# Changes to an antibody Fv modelled against Cupin

Target, Cupin: MSDAGPQLRWRDFLMPYTSTPVRLAQVRRDAVSGAVTALVRFPPGWSRDVPVVYAADEQFVLLSGELHMNGTVHRPGVRVTVPGGTARSASSTPCGAVALAWFSSDPNAVRPAGY

Starting Fv, numbered sequentially along each chain: VH: EVQLQESGPSLVKPSQTLSLTCSVTGDDFAKKAWSWIRKFPGNKLEYMGYINEEGNSDYHPSLKSRISITRDTSKNQYYLQLNSVTTEDTATYYCASDYLYVWGAGTTVTVSS VL: DIVLTQSPATLSVTPGDSVSLSCRASQSVNRNLHWYQQKSHESPRLLIKYASTLESGIPSRFSGSGSGTDFTLSINSVETEDFGMYFCQQDSWQETTFGGGTKLEIK

Structure prediction before any mutation:
Amino acid sequence: MSDAGPQLRWRDFLMPYTSTPVRLAQVRRDAVSGAVTALVRFPPGWSRDVPVVYAADEQFVLLSGELHMNGTVHRPGVRVTVPGGTARSASSTPCGAVALAWFSSDPNAVRPAGY
Amino acid sequence: EVQLQESGPSLVKPSQTLSLTCSVTGDDFAKKAWSWIRKFPGNKLEYMGYINEEGNSDYHPSLKSRISITRDTSKNQYYLQLNSVTTEDTATYYCASDYLYVWGAGTTVTVSS
Amino acid sequence: DIVLTQSPATLSVTPGDSVSLSCRASQSVNRNLHWYQQKSHESPRLLIKYASTLESGIPSRFSGSGSGTDFTLSINSVETEDFGMYFCQQDSWQETTFGGGTKLEIK
Repeated sequence: MSDAGPQLRWRDFLMPYTSTPVRLAQVRRDAVSGAVTALVRFPPGWSRDVPVVYAADEQFVLLSGELHMNGTVHRPGVRVTVPGGTARSASSTPCGAVALAWFSSDPNAVRPAGY
Repeated sequence: EVQLQESGPSLVKPSQTLSLTCSVTGDDFAKKAWSWIRKFPGNKLEYMGYINEEGNSDYHPSLKSRISITRDTSKNQYYLQLNSVTTEDTATYYCASDYLYVWGAGTTVTVSS
Repeated sequence: DIVLTQSPATLSVTPGDSVSLSCRASQSVNRNLHWYQQKSHESPRLLIKYASTLESGIPSRFSGSGSGTDFTLSINSVETEDFGMYFCQQDSWQETTFGGGTKLEIK
């Protein structure tokens, strides 16, 4: 018996300051805090070439692939925390990645670094 | 070339169930997700929900208690069922492809005694 | 839900005029905002995706701009086939929502 569970509906989503969409699934939002959880699938070759600052705290764990950010190549299985107000370097994933992400508040509150 | 067409009754009485069919041609129906949207008098649009390529559905929270979206892959059709309708459910109902790039022409349903 | 407010509600113009239609979001949607045209008794038709990317087959007189909360659809030199309803749609991190529409009509 397979334990894979239901297949996910992925939808296109353009991350701020990028030109190639990612895919989102299982998006859940807390109506009071504005916190969001989501699965994020990055296609191979995805990048964000502009450093950004989110107002929210973010936590994520990669489920597959690799994500290059803040001078680190992040790999599956390790929870990463990025405090709100902290600059995130230009990011990329040459081979693609899937992440489970959580934002403490509305992740649309994001701006280019250096403002 | 994807084409979608809604069909069903144009008049439904309050407290009854509204049932609509979307027929899909020109695409690999079983391997994609499909949506229902409605437009109220006054032009307000509401995304109602979808059914995915595994036959699993998800719905707008405001409708979750009374909506069902199902499909029949042998007929390339998917269905909307909305229970316990009121006059507030009077709207034009659209089916649409994943990402809402392609829509049907819509079918107007009036809920009235 | 993110509320999209379109203005004006109705815009009366003569063919050949250039117009701008506004969509304002109650919270930032970044560039996850799309524009549709719907003529009477027709399916909605995607014009612009991701605020400014023109959909294939759409005439170049249509353009979109904006990011965050304020978005504009522009039509340079309106043609007679352009009259109808225009609405914006967002699909950011939250539930898909739509604007109330702007009716473009002949003066």

All structures, and all judgments of whether a change strengthened, weakened or maintained binding, came from computation rather than measurement.

## 1. VL p.Ser92Asp

In CDR-L3, p.Ser92Asp was predicted to leave binding about the same. Like serine, aspartate hydrogen-bonded to target Arg11 through its backbone, and it added a hydrogen bond to target Asn108. The extra bond brought no evident benefit, and the starting design remained the running best.

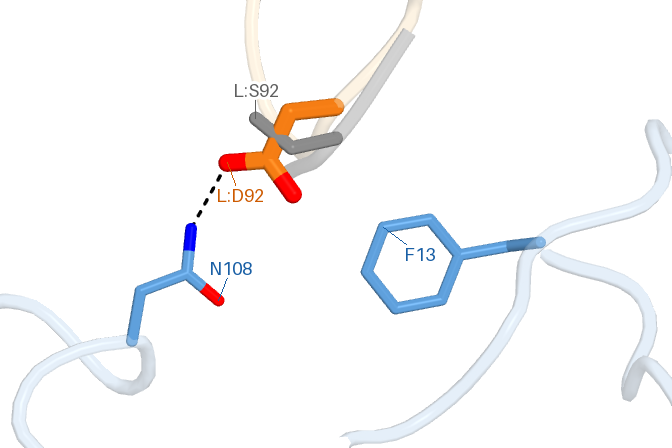
VL p.Ser92Asp is shown with target Phe13 and Asn108, with the old side chain gray, the new one orange and target residues blue. The close-ups each come from a single predicted structure, whose polar contacts are dashed; only those that persist from model to model count as bonds in the text.

## 2. VH p.Ser35Arg

The CDR-H1 change p.Ser35Arg was computed to be highly unfavorable. Serine had made no consistent target contact, and the mutant could not be placed reliably on the target. A long, charged side chain may not have fitted this site, although that could not be confirmed from contacts. Serine was kept.

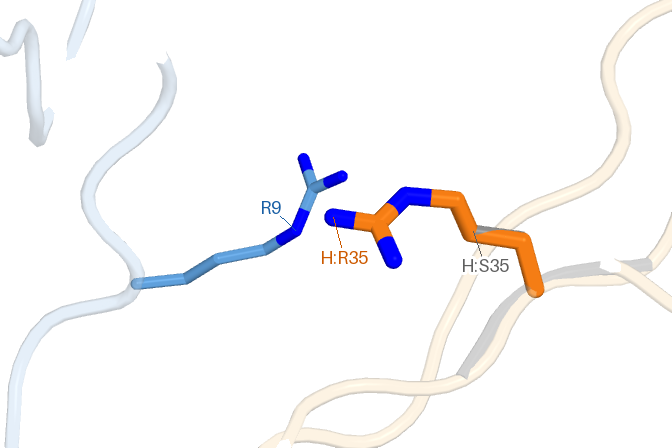
VH p.Ser35Arg is shown with target Arg9, with the mutant superimposed on the earlier design's pose.

## 3. VH p.Tyr50Phe

Binding was predicted to improve with p.Tyr50Phe in CDR-H2. Tyrosine had packed against target Arg9, whereas phenylalanine lay against Gln7, Leu8 and Arg9 of that target loop. VH Asn56 gained a hydrogen bond to target Gln7, and VH Asp58 packed against the same residue and bonded to its backbone. Removing the hydroxyl may have let the loop settle against CDR-H2. This mutant became the running best.

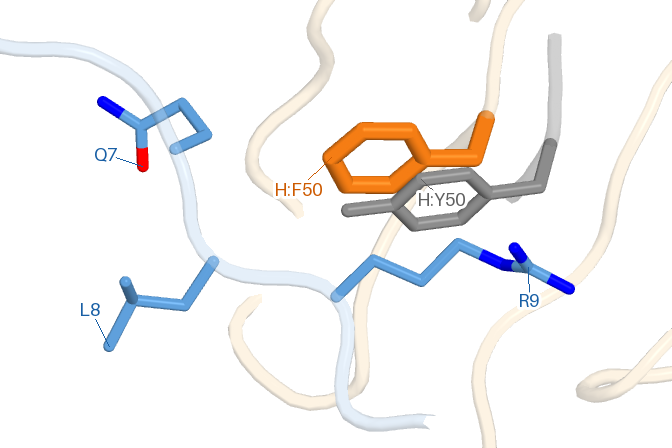
VH p.Tyr50Phe is shown with target Gln7, Leu8 and Arg9.

## 4. VH p.Asp98Asn and VL p.Gln94Asp

Together, p.Asp98Asn in CDR-H3 and p.Gln94Asp in CDR-L3 were expected to help. VH Asp98 had only grazed target Arg9 in the running best. The neutral asparagine packed against it, bonded to it through its own backbone and hydrogen-bonded to the backbone of target Trp10. VL Asp94 retained glutamine's packing on target Arg29, adding a salt bridge there and backbone hydrogen bonds to target Arg11 and Gln26.

Elsewhere, VL Tyr50 gained hydrogen bonds to target Asp12, and VL Asp91 formed a salt bridge with target Arg9. The richer polar network plausibly suited this arginine-rich surface, but neither change could be credited alone. Both were carried forward.

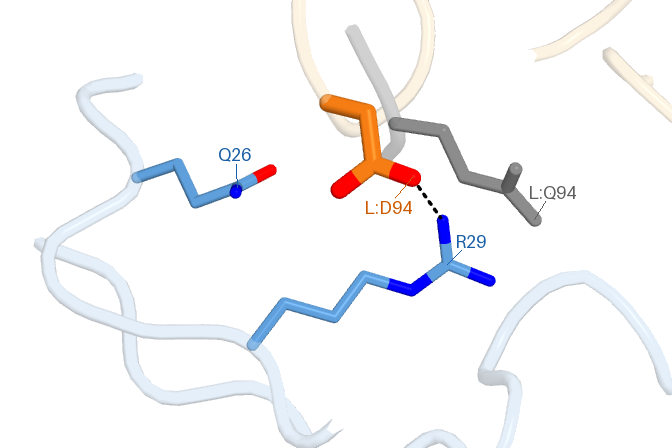
VL p.Gln94Asp is shown with target Gln26 and Arg29.

## 5. VL p.Arg31Tyr

The CDR-L1 mutant p.Arg31Tyr was inferior by the score. Arginine had packed against target Leu14, while tyrosine only brushed Leu14 and Tyr17, although VL Trp93 gained a backbone hydrogen bond to target Arg11. A flexible chain may have followed the leucine surface better than a rigid ring. Arginine was retained.

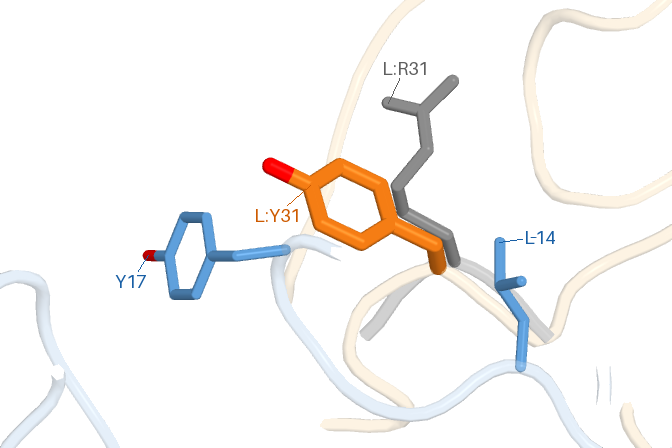
VL p.Arg31Tyr is shown with target Leu14 and Tyr17.

## 6. VL p.Asp91Glu

Lengthening a CDR-L3 acid with p.Asp91Glu was computed to be neutral. Aspartate had formed salt bridges with target Arg9 and Arg11; glutamate kept the first but only packed against Arg11. VL Trp93 gained contact with target Phe103, and VL Ser92 lost a hydrogen bond to target Asn108. Either acid seemed acceptable beside these arginines, and the running best stood.

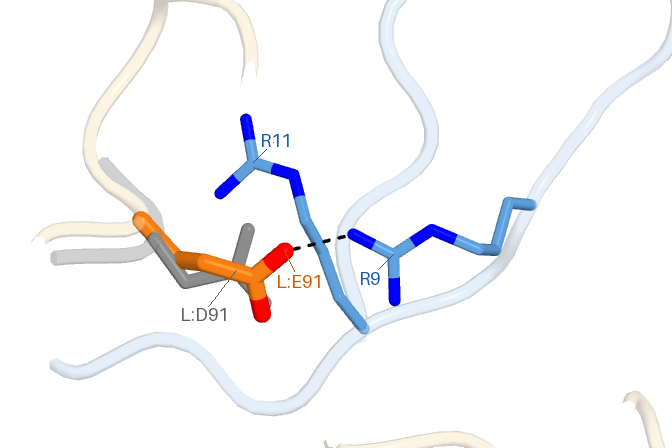
VL p.Asp91Glu is shown with target Arg9 and Arg11.

## 7. VL p.Trp93Thr

The CDR-L3 change p.Trp93Thr was expected neither to help nor to hurt. Tryptophan had covered a hydrophobic patch of target Phe13, Leu24, Val36, Ala38 and Pro107, whereas threonine packed only on target Arg29. VL Tyr50 lost its bonds to target Asp12, and VL Asp91 its bridge to target Arg9. New contacts from VL Asp94 to target Arg9, Arg11 and Gln26, including a salt bridge with Arg11, may have compensated. The change was not adopted.

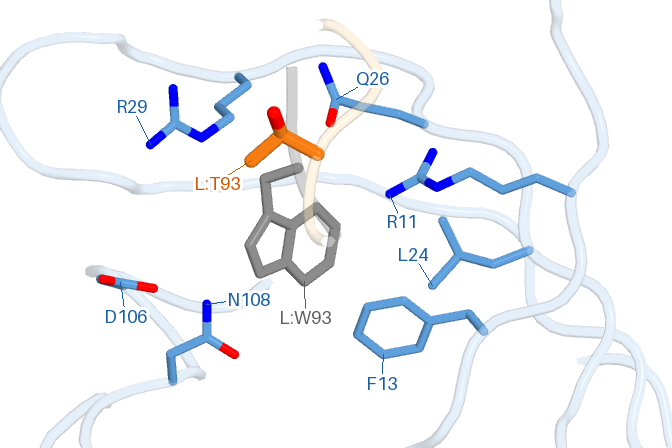
VL p.Trp93Thr is shown with target residues including Phe13, Leu24 and Arg29.

## 8. VH p.Phe50Tyr

Restoring the CDR-H2 hydroxyl with p.Phe50Tyr was predicted to impair binding. Tyrosine still packed against target Gln7, Leu8 and Arg9, and added a hydrogen bond to the Gln7 backbone. However, VH Asn56 and Asp58 lost their hydrogen bonds to that glutamine. As in mutant 3, the hydroxyl appeared to interfere with its neighbors' contacts, and phenylalanine stayed.

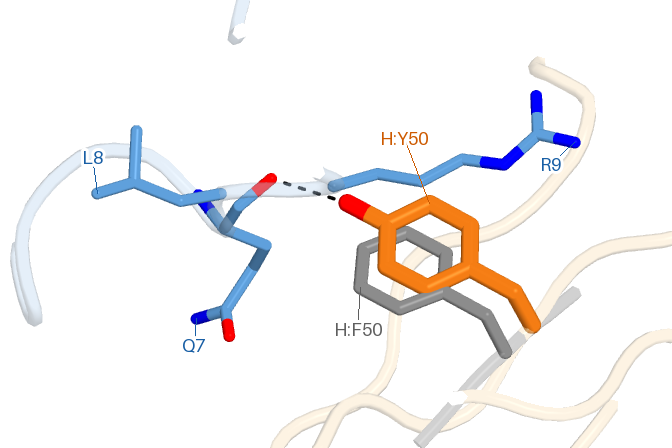
VH p.Phe50Tyr is shown with target Gln7, Leu8 and Arg9.

## 9. VH p.Tyr101Asp

With p.Tyr101Asp in CDR-H3, the mutant was comparable to the running best by the score. Tyrosine had hydrogen-bonded to target Asp12, but aspartate made no lasting target contact. The bonds from VL Tyr50 to target Asp12 and the bridge from VL Asp91 to target Arg9 also disappeared. These losses did not explain the even outcome. Tyrosine was kept.

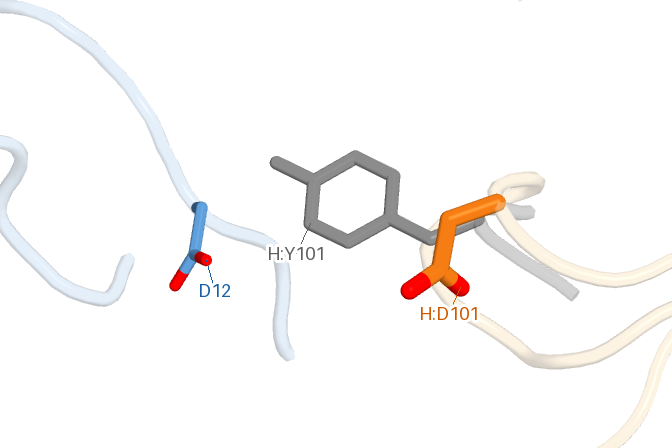
VH p.Tyr101Asp is shown with target Asp12.

## 10. VH p.Phe50His and VL p.Asp91Thr

Combining p.Phe50His in CDR-H2 with p.Asp91Thr in CDR-L3 was computed to be unfavorable. Histidine gave up phenylalanine's packing on target Gln7, Leu8 and Arg9, and VH Asn56 and Asp58 lost their bonds to Gln7. Threonine replaced the salt bridges to target Arg9 and Arg11 with a backbone hydrogen bond to Arg11. Lost nonpolar packing, lost charge pairing or both could have been responsible. Neither change was retained.

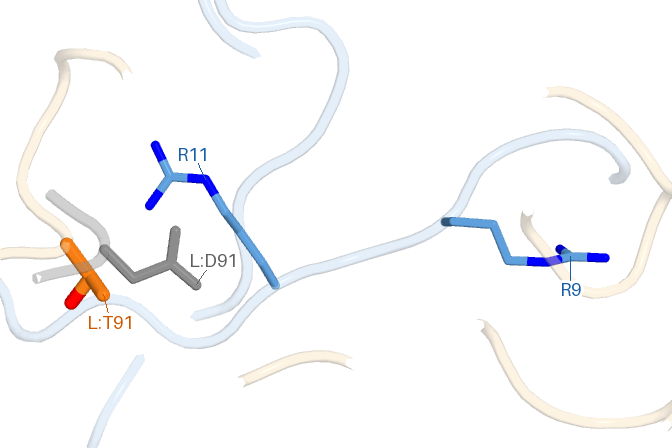
VL p.Asp91Thr is shown with target Arg9 and Arg11.

## 11. VH p.Ser57Thr

In CDR-H2, p.Ser57Thr was expected to hurt. Both serine and threonine made only marginal contact with target Gln7. However, adjacent VH Asp58 lost its packing and hydrogen bond there, and VL Tyr50 lost its bond to the target Asp12 backbone. The effect was probably indirect, perhaps a small shift of the binder loop. Serine remained.

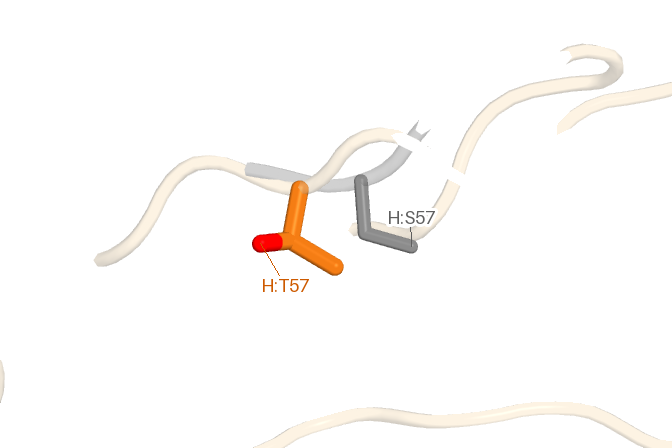
VH p.Ser57Thr is shown with no target residue near enough to be drawn.

## 12. VL p.Thr96Pro

The CDR-L3 mutant p.Thr96Pro was superior by the score. Threonine had scarcely reached target Arg9, whereas proline packed against it. VL Trp93 gained packing on target Gln26, and VL Asp94 gained a further hydrogen bond to it. Meanwhile, VH Tyr47 lost its packing on target Arg9, and VH Asn98 its backbone bond there. Proline restricts backbone motion and may have held CDR-L3 in a suitable shape while offering a nonpolar surface to the arginine. This mutant became the running best.

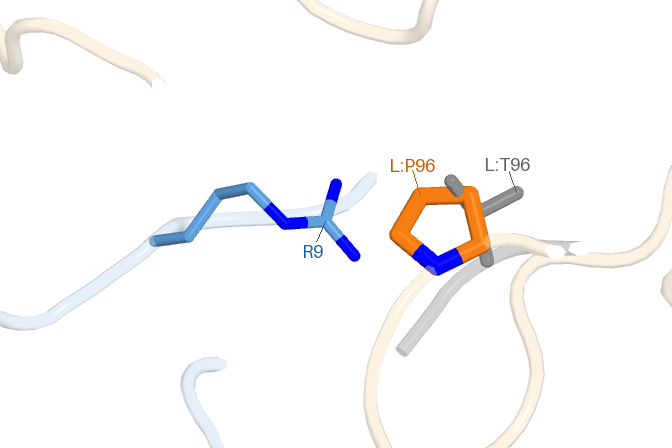
VL p.Thr96Pro is shown with target Arg9.

## 13. VH p.Ser57Leu

Binding was predicted to be impaired by p.Ser57Leu in CDR-H2. Where serine had grazed target Gln7, leucine formed a backbone hydrogen bond to it, and VL Asp91 and Asp94 gained backbone bonds to target Arg11 and Arg9, respectively. However, VH Phe50 and Asn56 lost their contacts with target Gln7. The larger side chain may have disturbed its neighbors at a cost exceeding these gains. The change was discarded.

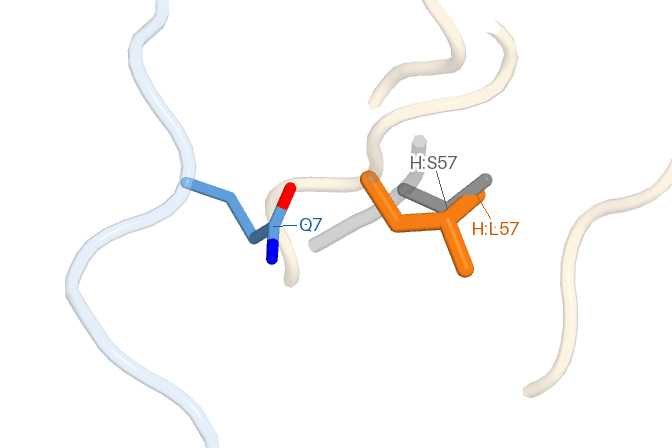
VH p.Ser57Leu is shown with target Gln7.

## 14. VH p.Tyr99Glu and VL p.Asp94Thr

The pairing of p.Tyr99Glu in CDR-H3 and p.Asp94Thr in CDR-L3 was predicted to preserve binding. VH Tyr99 had packed against target Arg11, Asp12 and Arg23 and hydrogen-bonded to Arg23. Glutamate kept the Arg11 packing, formed a salt bridge with Arg23 and bonded to the Asp12 backbone, but brought its negative charge close to that of Asp12. VL Thr94 still packed on target Arg29 but lacked aspartate's salt bridge and hydrogen bonds.

VH Asn98 and VL Asp91 gained bonds to target Arg9 and Arg11, respectively, while VH Tyr101 and VL Tyr50 lost bonds to target Asp12. Gains and losses may have cancelled, and the running best was unchanged.

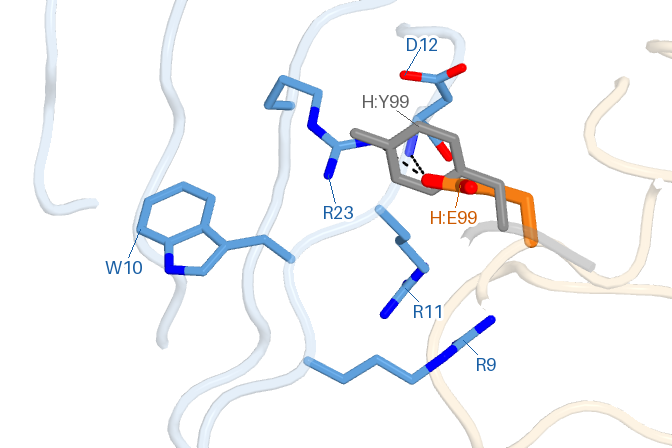
VH p.Tyr99Glu is shown with target residues including Arg11, Asp12 and Arg23.

## 15. VH p.Ser57Thr

Repeated on the background containing VL Pro96, p.Ser57Thr was computed to be neutral. Threonine, like serine, only brushed target Gln7, and VH Asp58 again lost its bond to that residue's backbone. The other losses seen in mutant 11 did not recur, suggesting that any penalty depended on context. Serine was kept.

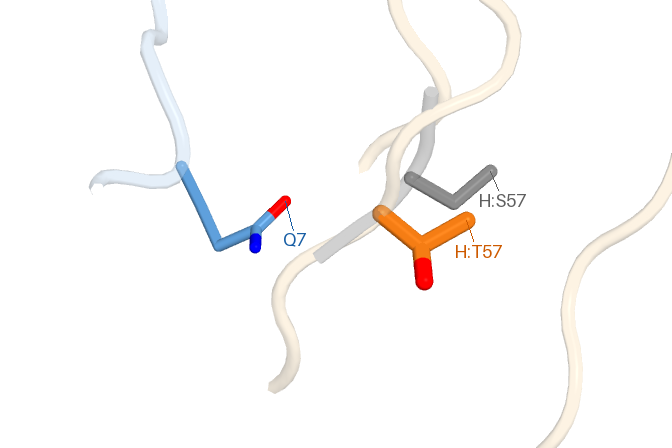
VH p.Ser57Thr is shown with target Gln7.

## 16. VH p.Asn56His

Little difference was expected from p.Asn56His in CDR-H2. Histidine reproduced both the hydrogen bond and the packing that asparagine had made with target Gln7. Both side chains can donate and accept hydrogen bonds, which probably made them interchangeable here. The running best retained asparagine.

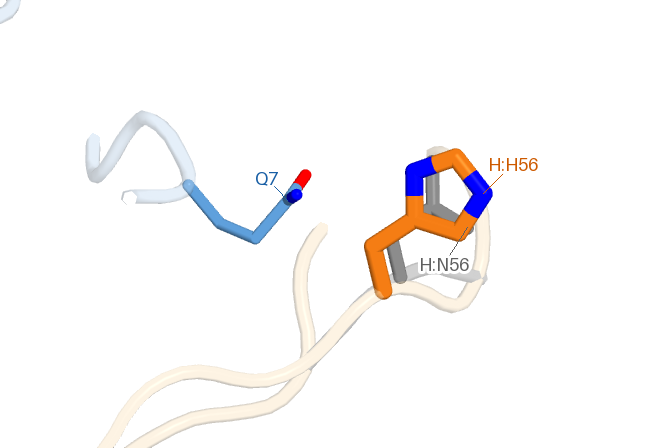
VH p.Asn56His is shown with target Gln7.

## 17. VL p.Trp93Val

The CDR-L3 mutant p.Trp93Val was on a par with the running best by the score. Tryptophan had packed against target Phe13, Leu24, Gln26, Arg29, Val36, Ala38 and Pro107; valine kept only Arg29. No compensating contacts appeared, leaving the result unexplained. Together with mutant 7, it suggested that the large ring contributed less than its footprint implied. The change was not adopted.

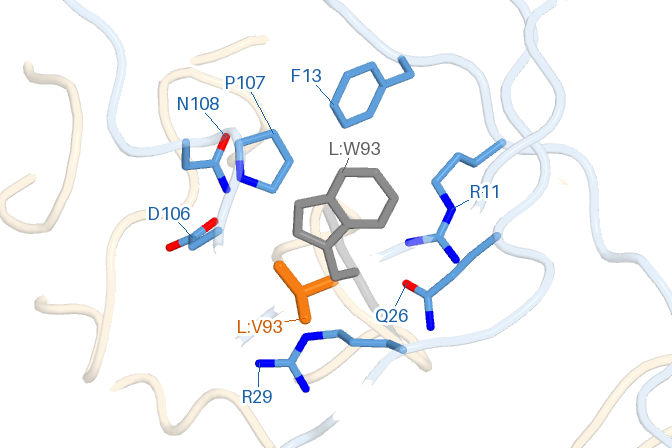
VL p.Trp93Val is shown with target residues including Phe13, Gln26, Arg29 and Pro107.

## Overall best design

Mutant 12 was the overall best, carrying VH p.Tyr50Phe and p.Asp98Asn with VL p.Gln94Asp and p.Thr96Pro. It was predicted to bind far better than the starting Fv, and its interface was modelled with confidence.

Final sequence: VH: EVQLQESGPSLVKPSQTLSLTCSVTGDDFAKKAWSWIRKFPGNKLEYMGFINEEGNSDYHPSLKSRISITRDTSKNQYYLQLNSVTTEDTATYYCASNYLYVWGAGTTVTVSS VL: DIVLTQSPATLSVTPGDSVSLSCRASQSVNRNLHWYQQKSHESPRLLIKYASTLESGIPSRFSGSGSGTDFTLSINSVETEDFGMYFCQQDSWDEPTFGGGTKLEIK

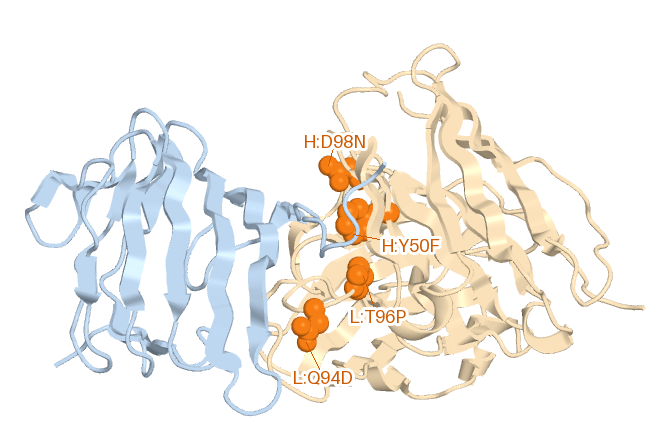
The whole final complex is shown with the target pale blue, the binder pale orange and side chains differing from the start as orange spheres.

## What the predictions favored against Cupin

At the target loop from Gln7 to Arg9, the predictions favored phenylalanine at VH 50, hydrogen-bonding partners at VH 56 (asparagine or histidine) and VH 58 (aspartate), and a small serine between them. Proline at VL 96 was favored against target Arg9.

Facing target Arg9, Arg11 and Arg29, the preferred design had acids at VL 91, where glutamate also served, and VL 94. The latter was favored only jointly with VH Asn98 and was not shown to be essential. VL Arg31 packed on target Leu14, and tyrosines at VH 99, VH 101 and VL 50 surrounded target Asp12. VH Tyr101 and VL Trp93 were replaceable without evident predicted cost.

The predictions argued most strongly against arginine at VH 35, and also against tyrosine at VH 50 or VL 31, leucine (and less consistently threonine) at VH 57, and VH His50 combined with VL Thr91. A new hydrogen bond was not favored when it came at the expense of the neighboring contacts with target Gln7.